# Fitting a nanobody to a bacteriocin's strand surface

How can a binder cover exposed aromatic rings while also satisfying the polar and charged groups between them? That is the problem posed by this site on a lactococcin 972 family bacteriocin from Bacillaceae, formed by several strands and their adjoining loops. Burying a ring is usually favorable, but a polar group stripped of water needs a new partner.

Target sequence: MIKKLALGVVASSMLLGFGVGDLGGASKAEAAVPVEASISPKNVSRTGSSTSVTKTLSWGGGTGSSYHVYYNDGKYAAIDDRYSSYRTTNTSSYSISSSTTSKTWNDFLRVTGSKVATDSGTIKLSR

Starting nanobody: QVQLQESGGGLVQPGGSLRLSCAASGTSSLSFAVGWYRQAPGKERELVASIFDEEFTNYAESVEGRFTISRDNVKNTLYLQMNSLKPEDTAMYYCRDLVENSWGQGTQVTVSS

The predicted pose of the binder on its target:
């Protein structure tokens, strides 16, 4: 669900979701959306000696519109950039040697906007 | 800018253990993403282990189950516990801050009888 689709068109429902403070503080509380970070799909399992995996990295919220996005795919810092947008994709290749029956990598997303948010996932490759 | 210094390398017999340390000094701390790399003679530098936010780790296939990465944020130090060492583990080992893209000078590990 797109957070921006909850804009003023259906503002009454958004206000009820965020403005639970007193009436005097409603405008301040309604602006308080924490910075969020998400990896999708979070956990991937593949079979074979190698695979290519694409994940969508999403973020948003907080009081700013610029984000530092660090994504490590379990091997490399695949993304370490600033964004004014709210998502990107990353494609990484994974392989295991003939002596390995399975391996799992842990990927990691850290987004710094007005606050820090993180997410993590896995990539598993089995013969 | 973080400055990194490795220590703990040396000569060890096959099956032995070593603990590498990487101390961060200068004006800043180790970042949330740090790791160990190694380079054997005539080979490319390769990732050995990485750790994110003290929790999420990754290991090279060749060291899984034998090596353990950890960090101590109070001491601002990254560690690599290396057990069941093999001659194939002989390399120069480097600490790296993955966010700052900073490298240490390296510490030599030699595994031989």
């Amino acid at each position: 669900m797109i957070k921006k689709l909850a804009l003023g068109v259906v503002a009454s429902s958004m206000l009820l979701g965020f403005g639970v403070g007193d009436l005097g503080g409603a405008s301040k509380a309604e602006a308080a959306v924490p910075v969020e970070a998400s990896i999708s799909p979070k956990n991937v399992s593949r079979t074979g000696s190698s695979t290519s995996v694409t994940k969508t990295l999403s973020w948003g919220g907080g009081t700013g519109s610029s984000y530092h996005v660090y994504y490590n795919d379990g091997k490399y810092a695949a993304i370490d950039d600033r964004y004014s947008s709210y998502r990107t994709t990353n494609t990484s290749s994974y392989s295991i040697s003939s002596s390995t029956t399975s391996k799992t990598w842990n990927d990691f997303l850290r987004v710094t906007g007005s606050k820090v948010a993180t997410d993590s996932g896995t990539i598993k490759l089995s013969r | 800018q973080v400055q990194l210094q490795e220590s703990g390398g040396g000569l060890v017999q096959p099956g032995g253990s070593l603990r590498l340390s990487c101390a961060a000094s200068g004006t800043s701390s180790l970042s949330f993403a740090v790791g160990w790399y190694r380079q054997a003679p005539g080979k490319e530098r390769e990732l050995v282990a990485s750790i994110f936010d003290e929790e999420f780790t990754n290991y090279a296939e060749s060291v899984e189950g034998r090596f353990t990465i950890s960090r101590d944020n109070v001491k601002n130090t990254l560690y690599l516990q290396m057990n069941s060492l093999k001659p194939e583990d002989t390399a120069m080992y480097y600490c790296r801050d993955l966010v700052e893209n900073s490298w240490g000078q390296g510490t030599q590990v030699t595994v031989s009888s």

All structures and binding effects described here are computed, not measured. Residues are numbered sequentially along each chain, not by an antibody scheme. Each variant is made from and compared with the best nanobody so far, called the reference.

## CDR2 and the base of CDR3

The binder's Asn58, in CDR2, rests against target Gly74 and Asn106 and hydrogen-bonds to the latter's backbone. What does Asn58Thr do?

The variant is far less likely to bind, by the model, and no reliable binding arrangement emerges. Threonine is also polar, but its shorter, branched side chain probably cannot reproduce the amide's bond to the backbone.

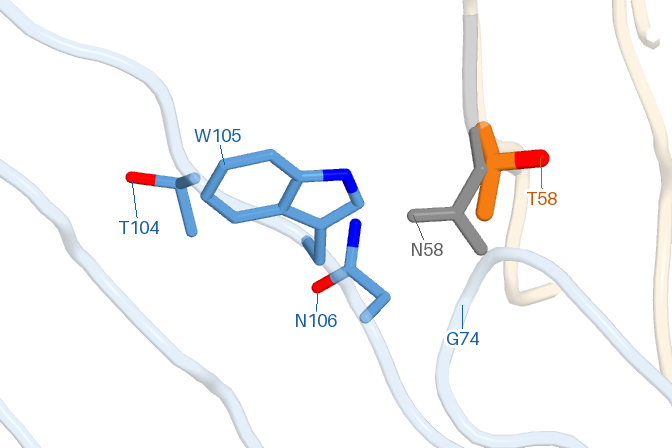
Asn58Thr is overlaid on the reference pose near target Gly74 and Asn106, with the old side chain gray, the new one orange and target residues blue. Throughout, dashed lines are the polar contacts of just the one model drawn; the text counts only contacts that most of the models share.

In CDR3, Leu98 only grazes target Tyr70, Asn72 and Ala77. How does Leu98Arg fare?

The calculation strongly disfavors it and cannot place the binder with confidence. A long, positively charged side chain may be hard to accommodate here.

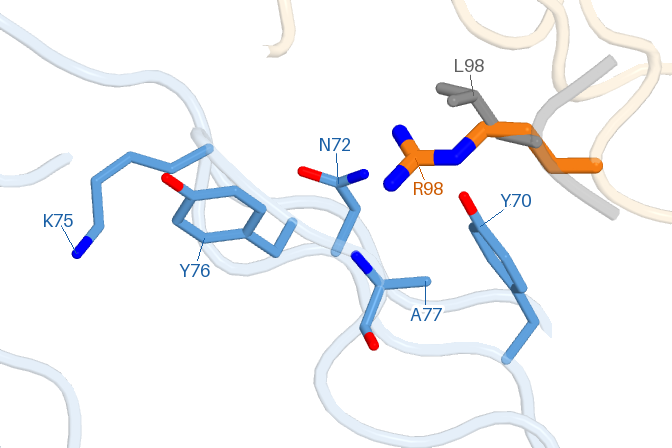
Leu98Arg is shown with target Tyr70, Asn72 and Ala77.

What happens when Leu98Phe is paired with Tyr59Leu? Leu98 makes only those light contacts, while the backbone of Tyr59 hydrogen-bonds to target Lys103.

The pair underperforms in silico. Leu59 keeps the backbone bond, Phe98 merely brushes target Tyr70, and the binder's Glu61 loses contact with target Ile96. The added ring seems to buy no useful packing, though either substitution could cause the decline.

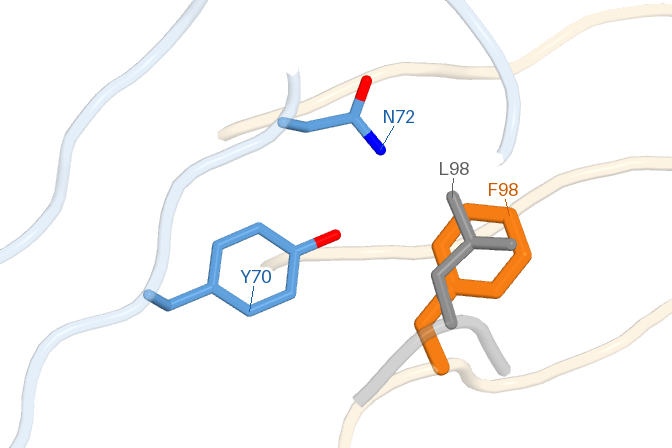
Leu98Phe is shown beside target Tyr70 and Asn72.

## Around the target's aromatic patch

The binder's Phe52 lies against target Asn72 and Phe108, while its neighbor Asp53 touches the same ring and forms a salt bridge with target Arg110. What follows from Phe52Arg with Asp53Ser?

These substitutions are expected to reduce affinity sharply, and no convincing complex is found. Losing a ring and a salt bridge while adding positive charge near target Arg110 is a plausible cause, but the effects cannot be separated.

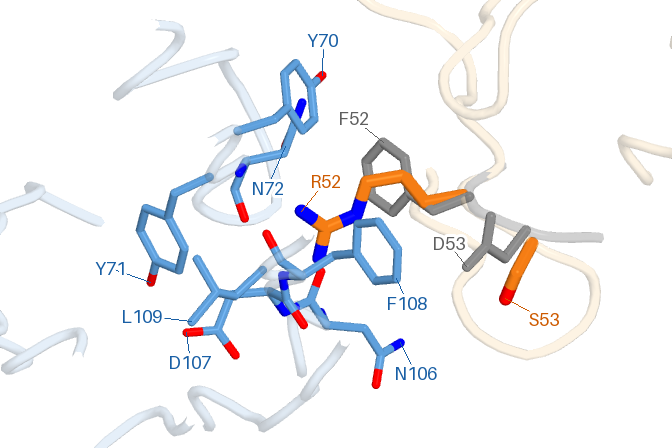
Phe52Arg and Asp53Ser are overlaid on the reference pose near target Tyr70, Asn72 and Phe108.

Phe32 in CDR1 contacts target Tyr70, Phe108 and Arg110, and Phe56 in CDR2 covers target Phe108 and Ser120. How does the model judge Phe32Tyr with Phe56Asp?

It finds binding much less likely and settles on no clear pose. Aspartate probably makes a poor cover for the nonpolar target Phe108, although the added hydroxyl at position 32 may also contribute.

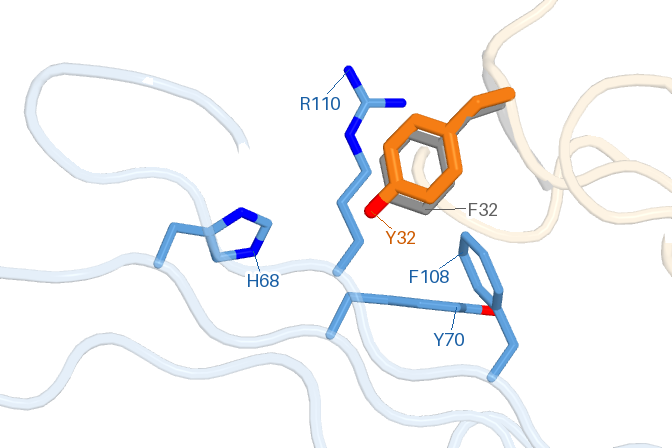
Phe32Tyr is overlaid on the reference pose near target Tyr70, Phe108 and Arg110.

What does Phe56Tyr do alone, at that same contact with target Phe108 and Ser120?

The calculation favors it, and it becomes the reference. Tyr56 preserves both contacts and adds a hydrogen bond to target Ser120. The gain likely comes from engaging a polar neighbor without giving up the packing.

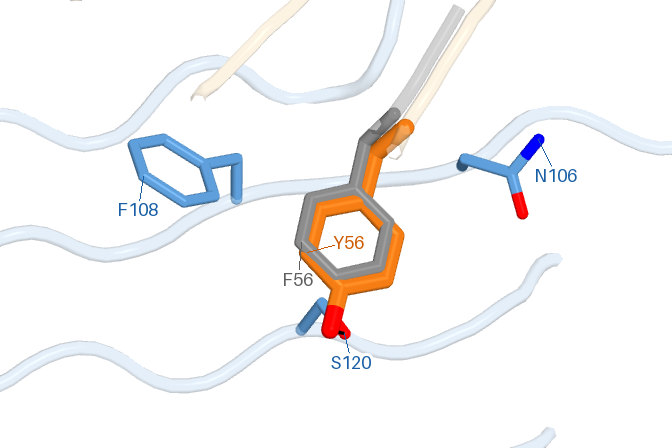
Phe56Tyr is shown with target Asn106, Phe108 and Ser120.

Phe32Gln puts an amide where a ring meets target Tyr70, Phe108 and Arg110. What is its effect?

This variant underperforms badly in silico, leaving no dependable structure to inspect. The present reference appears to rely on the ring's packing.

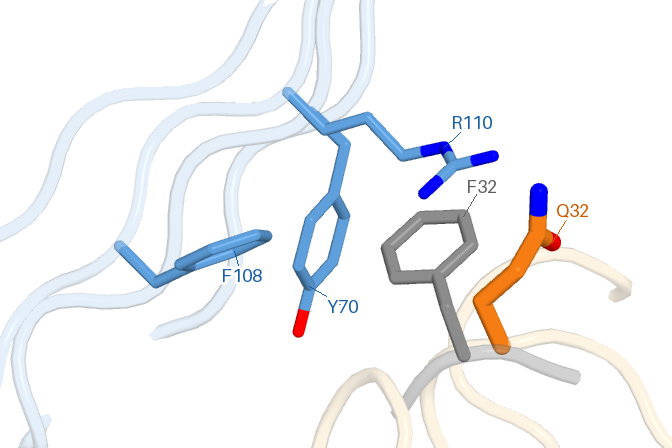
Phe32Gln is shown with target Tyr70, Phe108 and Arg110.

## Polar partners for CDR2 and CDR3

Asp53 touches target Phe108 and pairs with target Arg110, while Leu98 scarcely reaches target Tyr70 and Asn72. What comes of Asp53Glu with Leu98Asp?

The combination is expected to enhance affinity, and both substitutions are carried forward. Glu53 keeps its predecessor's contacts. Asp98 lies against target Tyr70 and hydrogen-bonds to it and to target Asn72, and the binder's Arg96 gains contact with target Ile2. The new hydrogen bonds are a likely explanation, though Leu98Asp is not tested alone.

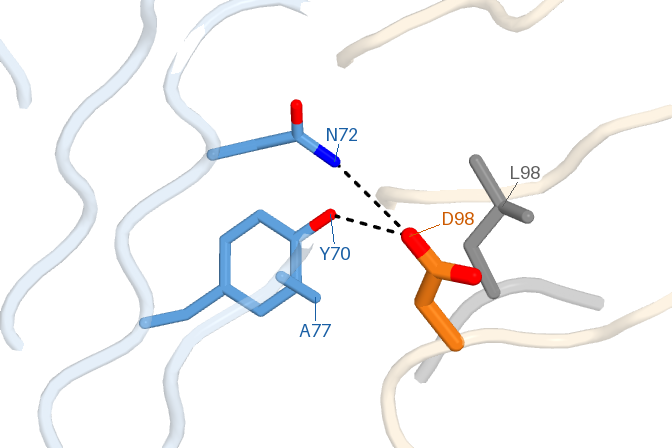
Leu98Asp is shown with target Tyr70, Asn72 and Ala77.

Tyr56 covers target Phe108 and hydrogen-bonds to target Ser120, whereas Asn101 in CDR3 has no consistent partner. How does Tyr56Ile with Asn101Lys compare?

It outperforms the reference in silico and replaces it. Ile56 still touches both target residues but lacks the hydrogen bond, and the binder's Arg96 leaves target Ile2. Lys101 forms a salt bridge with target Asp80, which may outweigh those losses. Whether isoleucine itself improves on tyrosine remains open.

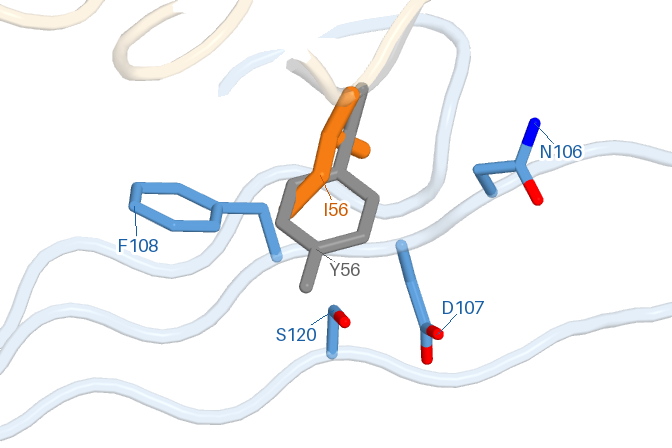
Tyr56Ile is shown with target Asn106, Phe108 and Ser120.

## CDR1 and CDR2 across the strands

Phe32 still sits against target Tyr70, Phe108 and Arg110. What does Phe32Gln do in this reference?

Predicted binding is essentially unchanged, so the reference stays. Gln32 loses target Tyr70 but touches the other two residues and hydrogen-bonds to the arginine, which the binder's Val99 now also contacts. Glu53 trades its salt bridge for a hydrogen bond to target Thr118, and Ile56 shifts from target Phe108 and Ser120 to target Asn106. The substitutions adopted since the earlier Phe32Gln may supply enough support for the interface to adjust. A substitution's cost can depend on the rest of the design.

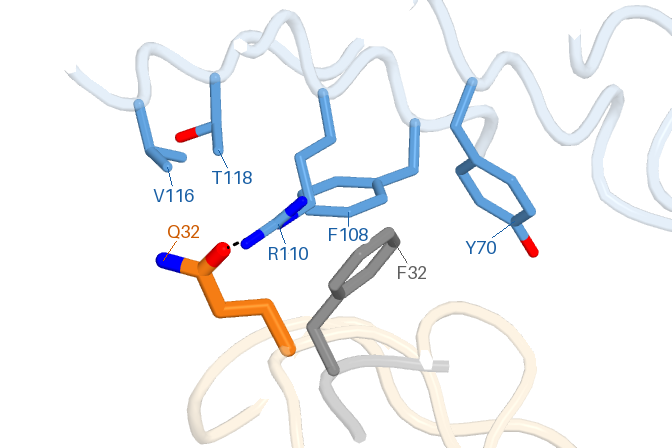
Phe32Gln is shown with target Tyr70, Phe108, Arg110 and Thr118.

The backbone of Thr57 hydrogen-bonds to target Asn106, whose own backbone bonds to the binder's Asn58. What happens with Thr57Tyr and Asn58Glu?

The variant is heavily disfavored by the calculation. The binder sits differently: Tyr57 has no stable contact, while Glu58 hydrogen-bonds to target His68, touches target Tyr70 and pairs with target Arg110. These new interactions apparently cannot replace the original arrangement.

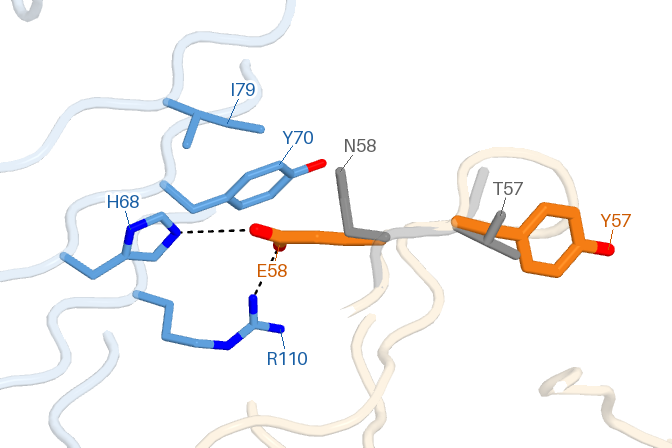
Thr57Tyr and Asn58Glu are shown near target His68, Tyr70 and Arg110, with the old binder overlaid on the new pose.

Ala33 touches target Tyr70, and Lys101 pairs with target Asp80. What is the effect of Ala33Val with Lys101Gln?

By the model, this variant is less likely to bind. Val33 reaches target Phe108 as well as Tyr70, but Gln101 finds no lasting partner. Ile56 exchanges target Ser120 for Asn106, and Asp98 loses its packing against target Tyr70. The missing salt bridge is a likely cost, though valine's bulk may also disturb its neighbors.

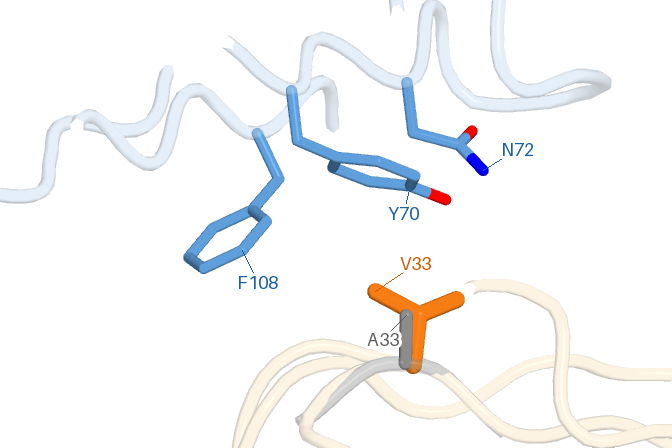
Ala33Val is shown with target Tyr70, Asn72 and Phe108.

Asn58 lies against target Gly74 and Asn106, and Asp98 hydrogen-bonds to target Tyr70. How do the longer side chains of Asn58Arg and Asp98Glu fare?

A large drop in affinity is expected, and the binder's placement becomes uncertain. Either side chain could overshoot a closely spaced hydrogen-bond partner, and Asn58Thr has already shown position 58 to be sensitive.

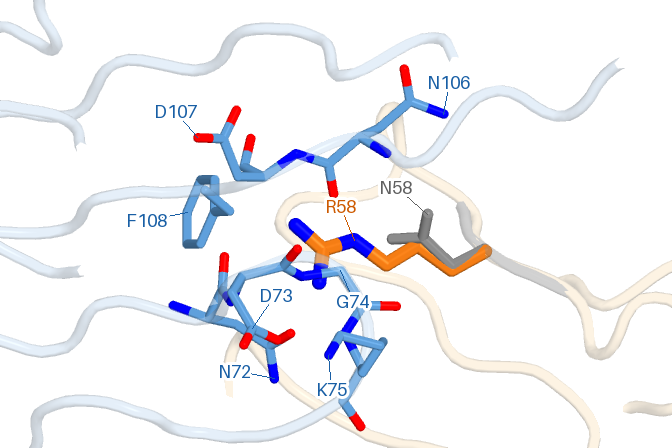
Asn58Arg is overlaid on the reference pose near target Asn72, Gly74 and Asn106.

Phe32 meets target Tyr70, Phe108 and Arg110, and Glu53 shares the last two partners. What results from Phe32Trp with Glu53Asp?

The calculation has no clear preference, and neither substitution is kept. Both new residues preserve the old contacts, including the salt bridge. Phe52 additionally touches target Tyr70, and Ile56 touches target Asn106. Either acid seems able to serve at position 53.

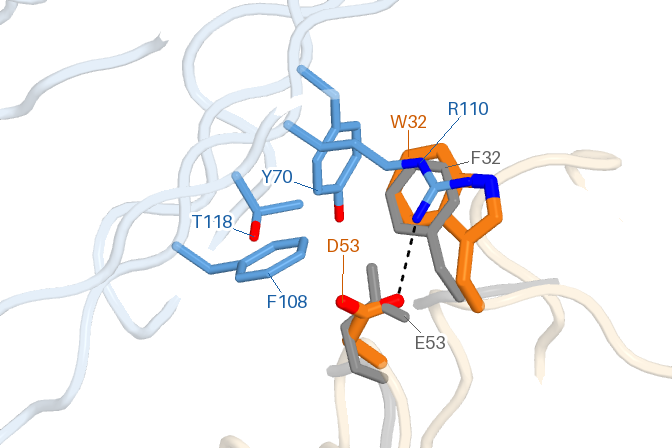
Phe32Trp and Glu53Asp are shown with target Tyr70, Phe108 and Arg110.

What about Phe32Trp alone, at the ring's contact with those three target residues?

It performs about as well as the reference in silico and is not adopted. Trp32 keeps the same partners. Phe52 again gains target Tyr70, while Ile56 gains target Asn106 and loses target Phe108. The larger ring seems to fit without benefit, and comparison with the previous variant suggests that the acid's length at position 53 matters little.

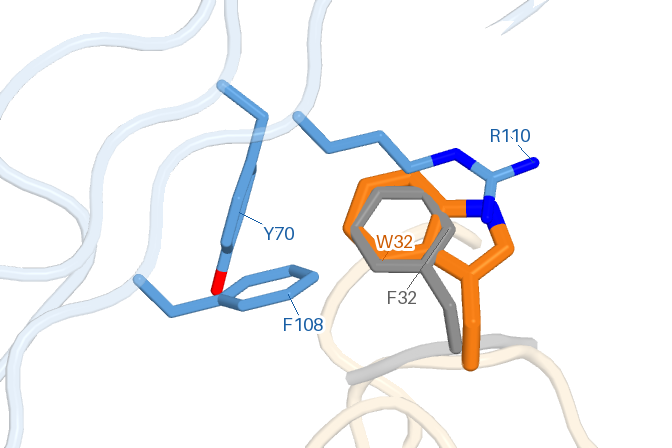
Phe32Trp is shown with target Tyr70, Phe108 and Arg110.

Ile56 covers target Phe108 and Ser120, and Asn58 bonds to the backbone of target Asn106. What do Ile56Val and Asn58Leu do together?

They make binding far less likely in the model, which yields no trustworthy pose. Leucine resembles asparagine in shape, but its side chain cannot hydrogen-bond, so the result fits a need for the amide. The smaller valine may add to the loss.

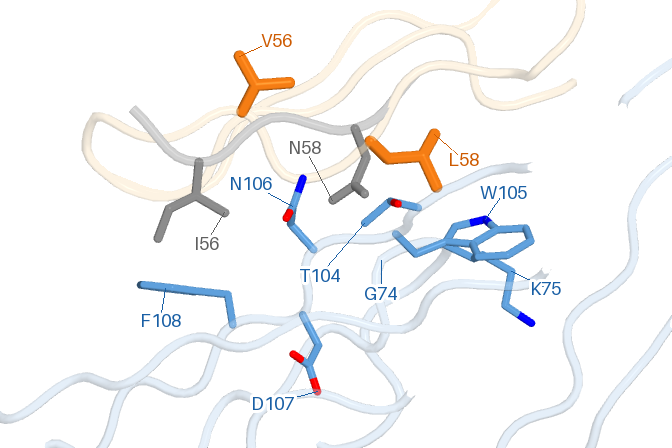
Ile56Val and Asn58Leu are overlaid on the reference pose near target Gly74, Asn106 and Phe108.

Phe32 and Phe52 both touch target Phe108, and Phe52 also meets target Asn72. How does Phe32Trp with Phe52Leu compare?

Expected affinity holds roughly level, and the reference remains. Both replacements keep their predecessors' partners, although Ala33 loses target Tyr70 and Ile56 exchanges target Ser120 for Asn106. At least alongside Trp32, nonpolar bulk seems sufficient at position 52.

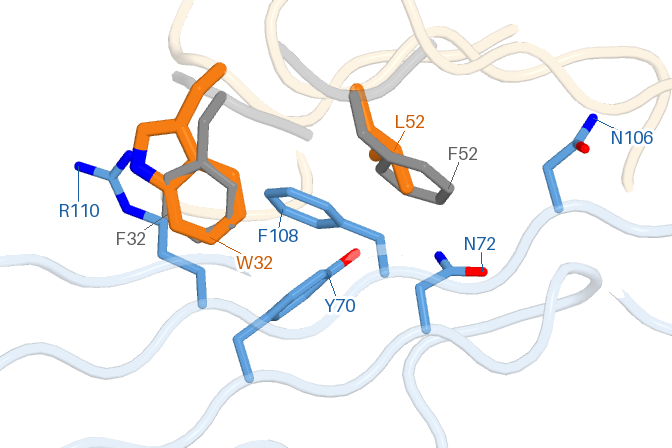
Phe32Trp and Phe52Leu are shown with target Tyr70, Asn72, Phe108 and Arg110.

Phe32 spans target Tyr70, Phe108 and Arg110, while Tyr59 bonds through its backbone to target Lys103. What follows from Phe32Leu with Tyr59Arg?

The pair is strongly disfavored by the calculation, with no well-defined complex. Arginine may be repelled by target Lys103, or leucine may fit the patch poorly. Since this reference tolerates Gln32, losing the ring is not by itself a sufficient explanation.

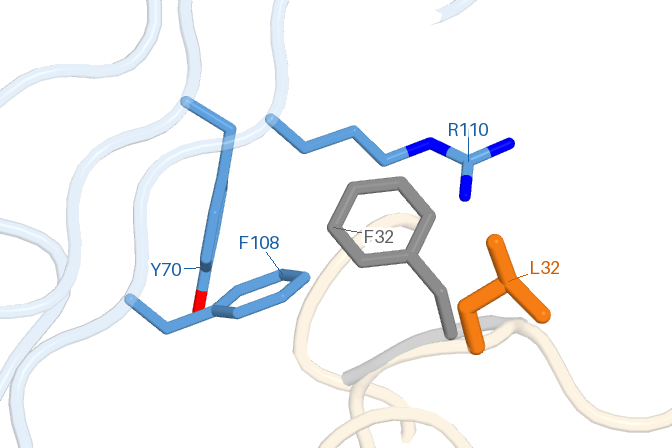
Phe32Leu is overlaid on the reference pose near target Tyr70, Phe108 and Arg110.

## The whole interface

The best design carries Asp53Glu, Phe56Ile, Leu98Asp and Asn101Lys. By the model, it is far more likely to bind than the starting nanobody, and its interface is predicted with confidence.

Final sequence: QVQLQESGGGLVQPGGSLRLSCAASGTSSLSFAVGWYRQAPGKERELVASIFEEEITNYAESVEGRFTISRDNVKNTLYLQMNSLKPEDTAMYYCRDDVEKSWGQGTQVTVSS

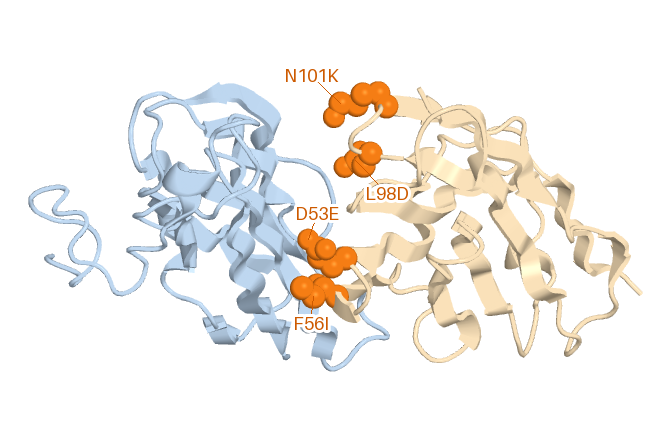
The final complex is shown with the target pale blue, the binder pale orange and the side chains that differ from the start as orange spheres.

The predictions favor nonpolar cover over target Tyr70 and Phe108. The binder supplies it with phenylalanine or tryptophan at 32, alanine at 33, phenylalanine or leucine at 52, and isoleucine or tyrosine at 56. Glutamine at 32 is tolerated only after changes elsewhere.

Around that patch, they favor matched polar partners: Asn58 for the backbone of target Asn106, either acid at 53 for target Arg110, Asp98 for target Tyr70 and Lys101 for target Asp80. Support for the last two comes from paired substitutions. The framework also contributes, through Leu47 on target Lys75, Glu61 on target Ser97 and Thr100, and Glu64 on target Lys103, though no variant tests these positions.

The clearest things to avoid, by the model, are replacing Asn58 and putting arginine at 98. Arginine at 52 or 59 and aspartate at 56 are also suspect, although each appears only alongside another substitution.